# Shaping a minibinder's interface with a SleB domain protein

The starting design is a helical minibinder of 89 residues that rests mainly its second and third helices against the target, a cell wall hydrolase SleB domain-containing protein from Candidatus Thorarchaeota archaeon SMTZ-45.

Starting design: MTLEEKLKKLLELFSENGGWQKNAVKGGLTIESVKWLIDYLKEEIEITEEELKKVNKKDKKKIEKLKKKKEDYEKILELFKEVLEDMEK

Target: MNGEGQVYTADAINPLDVDSTLMAKMIFAEDAGGGPQAWIAVGNAALNRLKSGRYGKSLSQVIKGMSSAIQTKSPQWQKADNLEFNDFEQRVFNKIKDVTDGLVSGKIPDTIKGATHFENLNRFPLPYWAKDMDAVARVGRHTYFREKPRLDTKKGE

Computed backbone of the complex, before any changes:
């Protein structure tokens, strides 16, 4: 549809934009105040989970499985899910979306060395799963952890 | 004010309009996140100033609302600058 009576089909939907939007909503709910470098790191953890094949077959599955804000339907998630932002919130969401567009298109490199897990060790003790992982980066308020290579030798389970 | 008192005041100032900012303070601030928040607030103040230039001079309610918004952002900005100084010591 060009000019008059333009009709958009499902083939016109950009799958990368759908994925980028969901990632931005998750980051808004989890760490909107962390700033661009923190947003990049959280987004890379999701992409690294997807690449591993262990946490879901789609970015949507990965993100829903990793975010407690989504799982608990936190107030920040509800705002993002419904796109019910005031102007202030909309402007921060747009900045997050710029980052996630870059992440899903491959324009922003991995800054966390393949990490798939993270925790705010300033507020919480070392998680049980971290004992078997390598701490490979600190970005913002989070420490990022990478699985040891032997975990990668098993077929996609 | 102590660092703890500054953080408590930040939580109070965010209570009505900034769930994500309140979560950022509660979750722990870093030097990098505070620097980003300072820059972000400077941008928000500029936006509010531009809105004040464009507002209908007869719309006194909107003028007062925008002035209050700017004032609140300026208070928050100064608190973050003080927090940054404390963190860099």
């Amino acid at each position: 549809m060009n000019g008059e009576g333009q009709v958009y089909t499902a083939d016109a939907i950009n799958p990368l934009d759908v994925d980028s939007t969901l990632m931005a909503k998750m980051i808004f709910a989890e760490d909107a105040g962390g700033g661009p470098q923190a947003w990049i790191a959280v987004g890379n953890a999701a992409l690294n989970r997807l690449k591993s094949g262990r946490y879901g077959k789609s970015l949507s599955q990965v993100i829903k499985g990793m975010s407690s804000a989504i799982q608990t339907k936190s107030p920040q998630w509800q705002k993002a899910d419904n796109l019910e932002f005031n102007d202030f919130e909309q402007r921060v969401f747009n900045k997050i979306k710029d980052v996630t567009d870059g992440l899903v298109s491959g324009k922003i490199p991995d800054t966390i060395k393949g990490a798939t897990h993270f925790e705010n060790l300033n507020r919480f003790p070392l998680p049980y799963w971290a004992k078997d992982m390598d701490a490979v980066a600190r970005v913002g308020r989070h420490t990022y952890f990478r699985e040891k290579p032997r975990l990668d030798t098993k077929k996609g389970e | 004010m102590t660092l703890e008192e500054k953080l408590k005041k930040l939580l109070e100032l965010f209570s009505e309009n900034g769930g994500w900012q309140k979560n950022a303070v509660k979750g722990g601030l870093t030097i990098e996140s505070v620097k980003w928040l300072i820059d972000y607030l400077k941008e928000e103040i500029e936006i509010t100033e531009e809105e004040l230039k464009k507002v209908n001079k007869k719309d006194k309610k909107k003028i007062e609302k925008l002035k209050k918004k700017k004032e609140d952002y300026e208070k928050i900005l100064e608190l973050f600058k003080e927090v940054l100084e404390d963190m860099e010591k």

On binder helix 2, Trp20 sits among the target's Phe28, Ala32, Gly33, Phe88, Glu89 and Val92, while the backbone hydrogen-bonds to Asn120, Arg123 and Arg141. On helix 3, Trp36 covers a glycine-rich stretch of the target, and Tyr40, Glu43 and Glu44 face the target helix bearing Phe88, Arg91 and Lys95.

All structures and binding effects here are predictions, and none has been measured. Each design is compared with its parent, the best design up to that point.

## Around the target's glycine stretch, Gln76 and arginines

What happens with Ser33 to Arg and Glu44 to Asp in the binder? Ser33 touches target Gly34, and Glu44 contacts target Phe88 and forms a salt bridge with Arg91.

Prediction: The design underperforms in silico and has no reliable placement. Arginine may crowd the glycine stretch, or aspartate may be too short for the bridge.

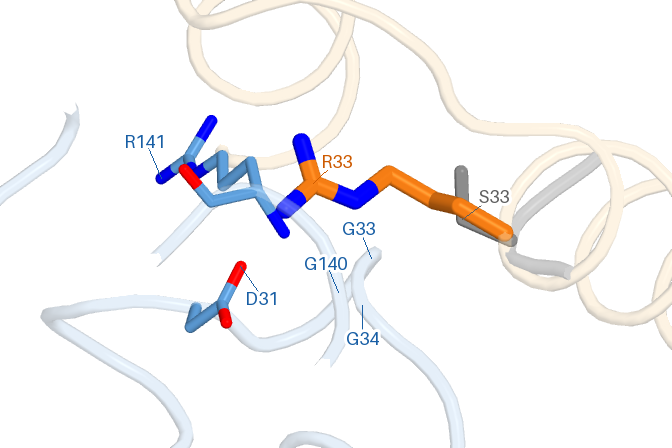
Ser33 to Arg, overlaid on the parent's pose near target Gly34 and Arg141, with the old side chain gray, the new one orange and target residues blue. Here and below, any dashes link polar atoms that lie close in one sampled model; a bond that most other predictions lack is treated as absent in the text.

Does Gly19 to Glu matter? This binder loop residue only grazes target Gln76.

Prediction: The design is level by the score, so the parent stays. Glu19 likewise only brushes Gln76. Elsewhere, binder Tyr40 gains a hydrogen bond to the target's Val92 backbone, and binder Glu51 nears the like-charged target Asp87.

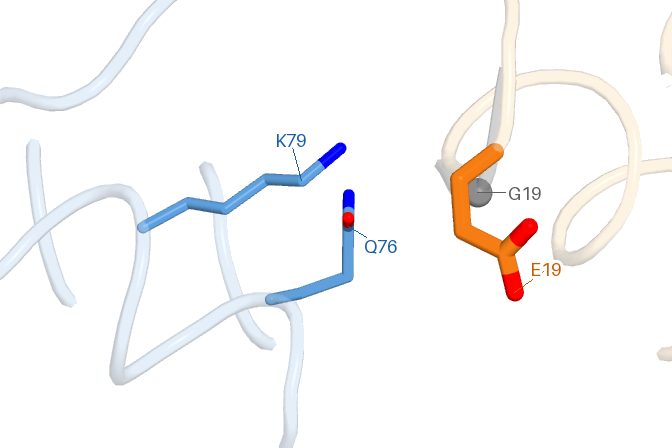
Gly19 to Glu beside target Gln76 and Lys79.

How do Lys26 to Glu and Tyr73 to Lys fare together? The backbone of binder Lys26 hydrogen-bonds to target Arg123, and Tyr73, on helix 4, leans on target Phe88.

Prediction: The pair is predicted to stabilize the complex, and both are carried forward. Glu26 only skims Arg123. Lys73 still meets Phe88 and lies near target Arg91, while binder Lys69 no longer does. A negative charge near Arg123 could help, but the contacts give no clear explanation and neither substitution is tested alone.

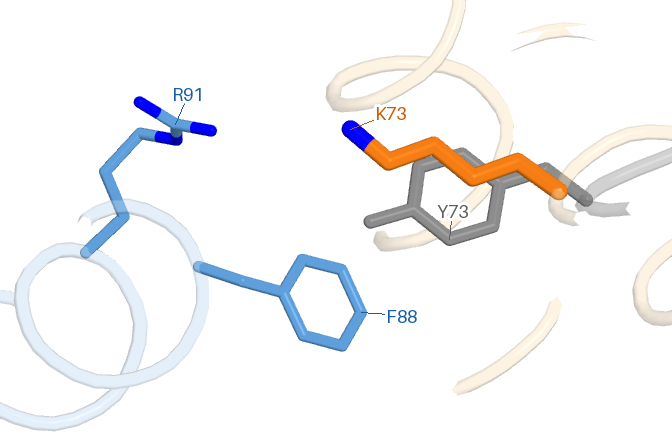
Tyr73 to Lys beside target Phe88 and Arg91.

What about Ala24 to Asp, where binder helix 2 rests on target Gly33?

Prediction: This design is less likely to bind, by the model. Asp24 hydrogen-bonds to the Gly33 backbone and makes a salt bridge and a backbone hydrogen bond with target Arg141. However, it sits near target Asp31, and binder Asn23 loses its backbone bond to Arg141. Repulsion and the cost of stripping water from a carboxylate probably outweigh the new bonds.

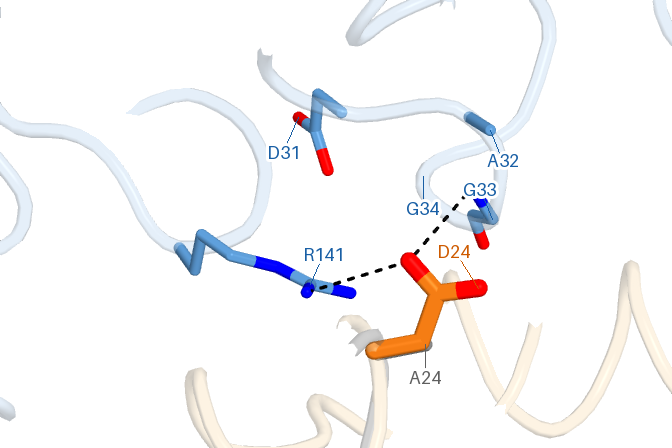
Ala24 to Asp among target Asp31, Gly33 and Arg141.

What follows from Trp36 to Ser with Tyr40 to Val? Binder Trp36 covers target Gly33, Gly35, Pro36 and Trp39, while Tyr40 touches target Val92 and Lys95 and hydrogen-bonds to the Phe88 backbone.

Prediction: The design is far inferior by the score, with no dependable binding mode. The small side chains probably cannot replace the broad surfaces of two aromatics, though each one's share is unknown.

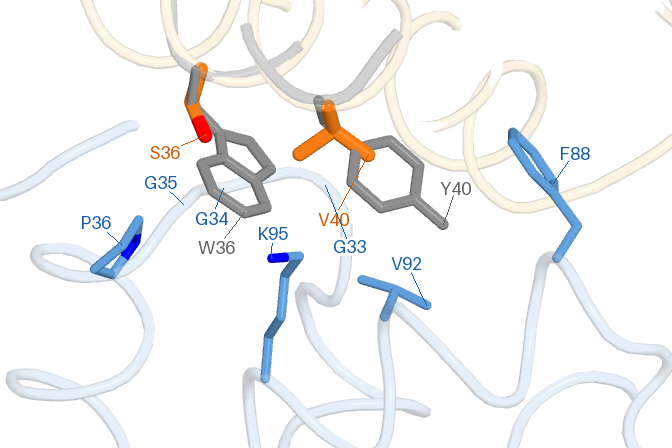
Trp36 to Ser and Tyr40 to Val, overlaid on the parent's pose near target Pro36, Phe88 and Val92.

How does the binder respond to Thr30 to Ser and Leu37 to Arg? Thr30, in a loop, contacts target Gly140 and Arg141, and Leu37, on helix 3, just reaches target Gly33.

Prediction: It underperforms heavily in silico, and its position on the target becomes uncertain. Arginine may bring charge into a cramped spot, or the threonine's methyl group may be missed.

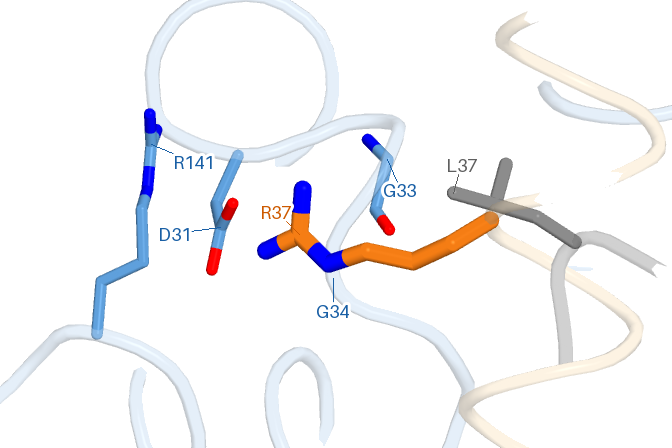
Leu37 to Arg near target Asp31, Gly33 and Arg141.

## Along binder helix 2 and around target Phe88

What does Gly18 to Phe do? This binder loop glycine lightly touches target Gln76 and Glu89.

Prediction: Binding is about as likely as before, by the model, and Gly18 stays. The new ring reaches target Phe88, but that gain may be offset by the loss of glycine's flexibility.

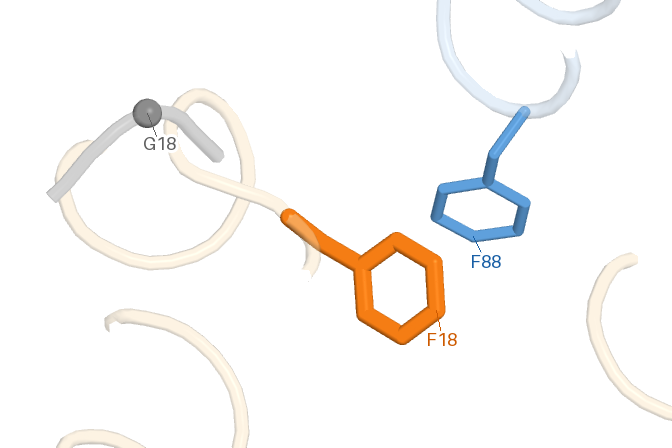
Gly18 to Phe beside target Phe88, with the parent overlaid on the new pose.

And Trp20 to Phe? In the parent, binder Trp20 nestles against target Phe28, Ala32, Gly33, Glu89 and Val92.

Prediction: The design far outperforms its parent in silico and takes its place. Phe20 keeps all those neighbours and adds Phe88. Binder Leu41 also reaches Phe88, and Tyr40 gains a hydrogen bond to the target's Val92 backbone. The smaller ring probably fits this largely nonpolar pocket better, letting helix 3 settle closer.

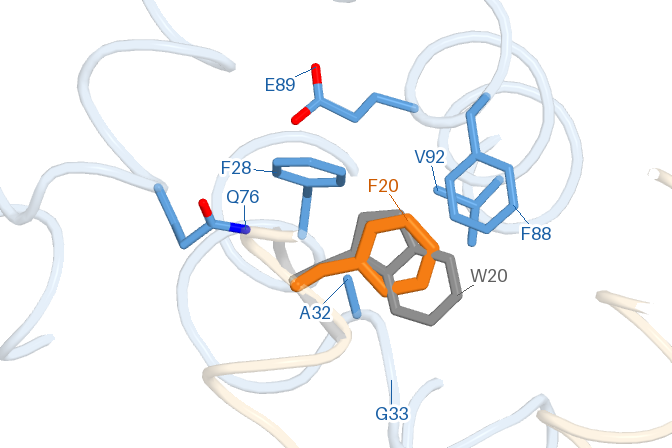
Trp20 to Phe among target Phe28, Ala32, Phe88 and Val92.

What is the effect of Gly27 to Leu with Glu44 to Ala? The backbone of binder Gly27 hydrogen-bonds to target Asn120, and Glu44 touches target Phe88 and pairs with Arg91.

Prediction: Together they are predicted to destabilize the complex greatly. Leu27 keeps the backbone bond and adds contact with target Arg123 and Arg141. Binder Thr30 also meets Arg141, but Asn23 loses its hydrogen bonds to it, and Ala44 retains only Phe88. Leucine may displace Arg141, and losing Arg91 may add to the cost.

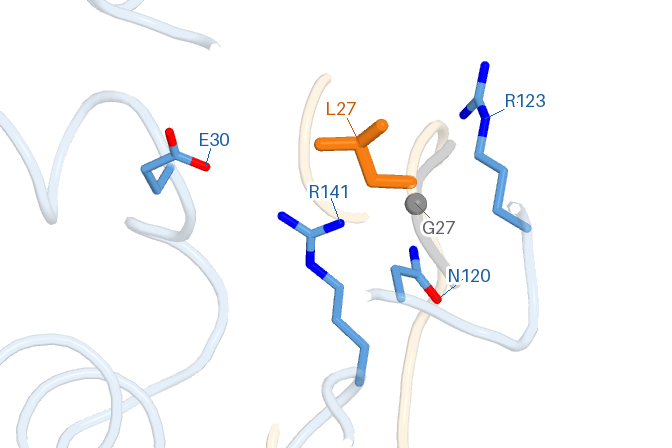
Gly27 to Leu near target Asn120, Arg123 and Arg141.

How do Tyr40 to Phe and Ile47 to Glu compare with the parent? Binder Tyr40 hydrogen-bonds to the target backbone at Phe88 and Val92, and Ile47 lies against target Arg91.

Prediction: The design is much less likely to bind, by the model. Phe40 preserves the ring contacts without the hydrogen bonds, Glu47 forms a salt bridge with Arg91, and binder Lys73 leaves Phe88. The missing hydroxyl is a plausible cause, though it is not isolated.

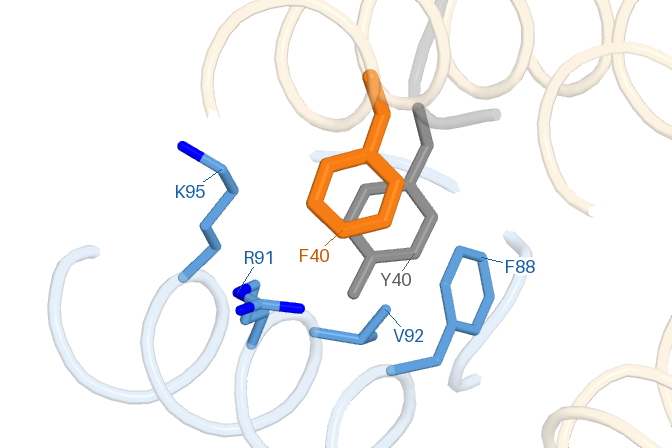
Tyr40 to Phe against target Phe88, Arg91, Val92 and Lys95.

What does Gly19 to Glu do in the present parent, where the glycine grazes target Gln76 and Lys79?

Prediction: This time the design is far inferior by the score. Glu19 adds only a faint contact with target Glu89. Repulsion is possible, but the contacts hardly explain so large a drop. A substitution tolerated in one parent need not be tolerated in another.

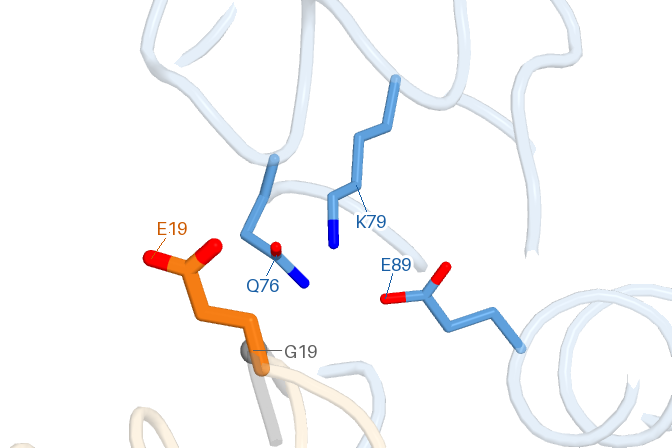
Gly19 to Glu near target Gln76, Lys79 and Glu89.

## Binder helix 3 against target Asp87 to Lys95

What comes of Glu44 to Phe? Binder Glu44 lies against target Phe88 and Arg91 and forms a salt bridge with the latter.

Prediction: The substitution is predicted to stabilize the complex and is carried forward. Phe44 spreads over target Asp87, Phe88 and Arg91. Binder Lys69 gains a salt bridge with Asp87, and Lys73 is no longer close to Arg91. Broad ring contact seems worth more here than the original charge pair.

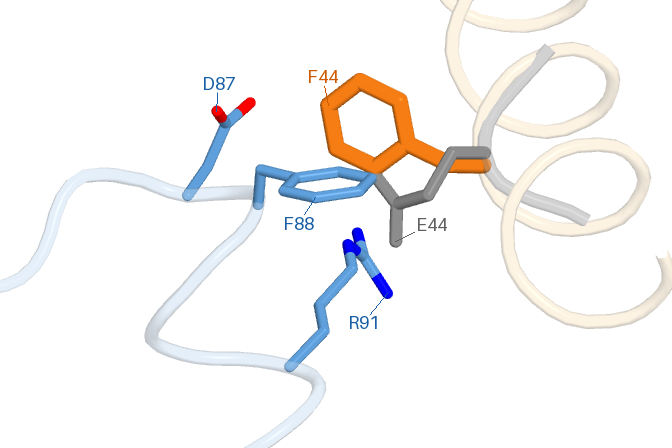
Glu44 to Phe against target Asp87, Phe88 and Arg91.

How does Tyr40 to Gly fare? Besides hydrogen-bonding to the target backbone, binder Tyr40 contacts target Phe88, Arg91, Val92 and Lys95.

Prediction: The design underperforms by a wide margin in silico. Gly40 scarcely reaches Phe88, binder Phe44 loses Arg91, and binder Ala24 loses target Gly33. The tyrosine appears to support the surrounding interface, and glycine may also weaken the helix.

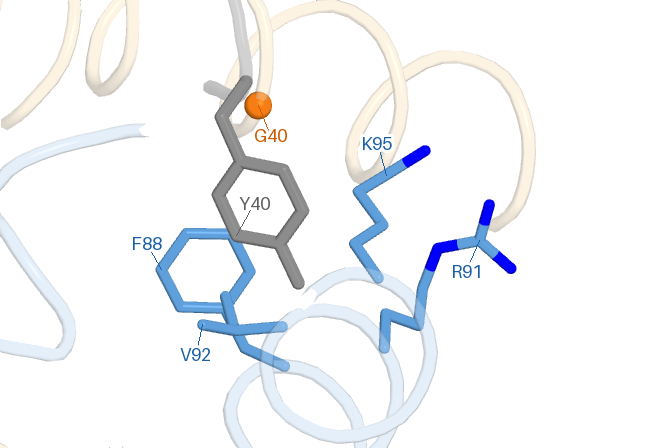
Tyr40 to Gly facing target Phe88, Arg91, Val92 and Lys95.

What about Phe44 to Met, where the binder's ring covers target Asp87, Phe88 and Arg91?

Prediction: Binding becomes far less likely, by the model, and no trustworthy arrangement emerges. Hydrophobicity alone seems insufficient, perhaps because a flexible chain cannot supply a flat face.

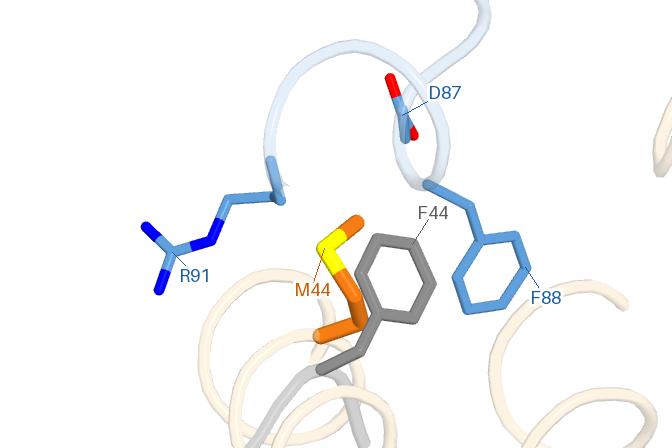
Phe44 to Met near target Asp87, Phe88 and Arg91.

And Phe44 to Tyr, against those same target residues?

Prediction: The design matches its parent in silico, and Phe44 stays. Tyr44 keeps the ring contacts and adds a hydrogen bond to Asp87. The ring probably does the work, with the hydroxyl merely trading a bond to water for one to the target.

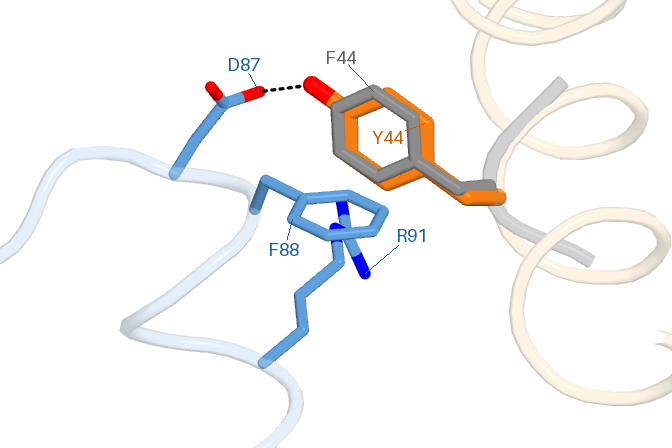
Phe44 to Tyr near target Asp87, Phe88 and Arg91.

## Binder helix 2 and the start of helix 3

What happens with Phe20 to Tyr and Glu26 to Lys? Binder Phe20 occupies the pocket by target Phe28 and Ala32, and the Glu26 backbone now hydrogen-bonds to target Arg123.

Prediction: The pair is predicted to destabilize the complex severely, leaving the binder without a clear placement. The pocket may not accommodate a hydroxyl, or lysine may repel Arg123, and the effects cannot be separated.

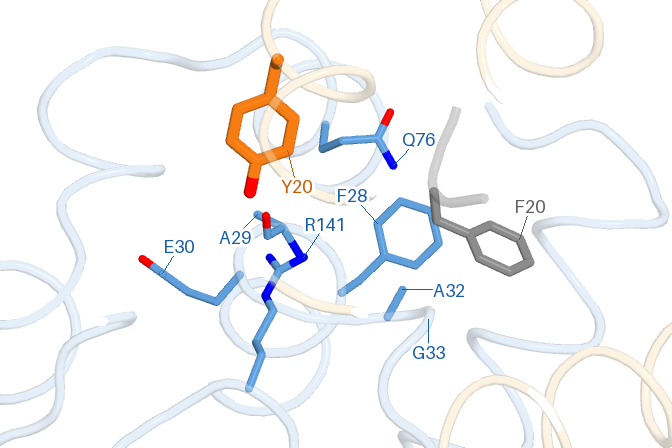
Phe20 to Tyr, overlaid on the parent's pose near target Phe28, Ala32 and Gly33.

Does Glu32 to Val matter, where binder helix 3 touches target Gln37?

Prediction: The design is about equal by the score, so Glu32 remains. Val32 makes no consistent target contact, which suggests that the Gln37 contact contributes little.

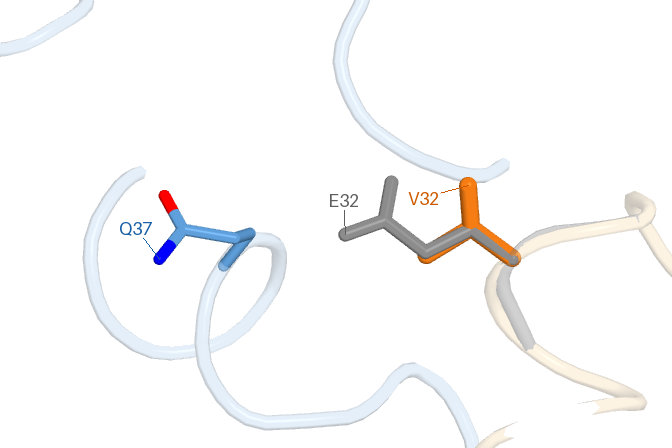
Glu32 to Val beside target Gln37.

## The whole interface

The best design carries Trp20 to Phe, Lys26 to Glu, Glu44 to Phe and Tyr73 to Lys. It far outperforms the starting design in silico, and its interface is predicted with confidence.

Final design: MTLEEKLKKLLELFSENGGFQKNAVEGGLTIESVKWLIDYLKEFIEITEEELKKVNKKDKKKIEKLKKKKEDKEKILELFKEVLEDMEK

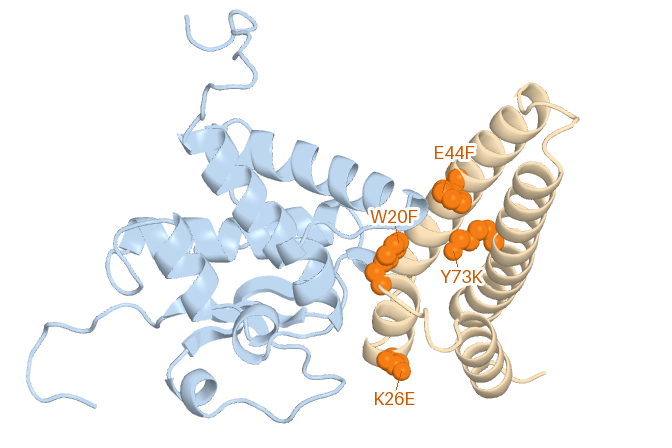
The final complex, with the target pale blue, the binder pale orange and the side chains that differ from the start as orange spheres.

The predictions favor an interface carried by aromatic binder residues. Position 20 does best with phenylalanine in the pocket by target Phe28. Position 40 favors tyrosine, whose ring lies along the target helix while its hydroxyl bonds to the backbone. Position 44 takes phenylalanine or tyrosine over target Asp87, Phe88 and Arg91. Trp36 over the glycine stretch, and Glu26 together with Lys73, also look worth keeping, though the evidence comes from paired substitutions.

Around this core, the favored design keeps small residues at binder positions 24, 27 and 33, backbone hydrogen bonds from helix 2 to target Asn120, Arg123 and Arg141, and salt bridges from binder Glu43 and Lys69 to target Lys95 and Asp87. The predictions disfavor aspartate at 24, glycine at 40, methionine at 44 and, in the later parent tested, glutamate at 19. Less certainly, they also disfavor arginine beside the target's glycine stretch. Added salt bridges and hydrogen bonds do not reliably help, and a close fit appears to matter more.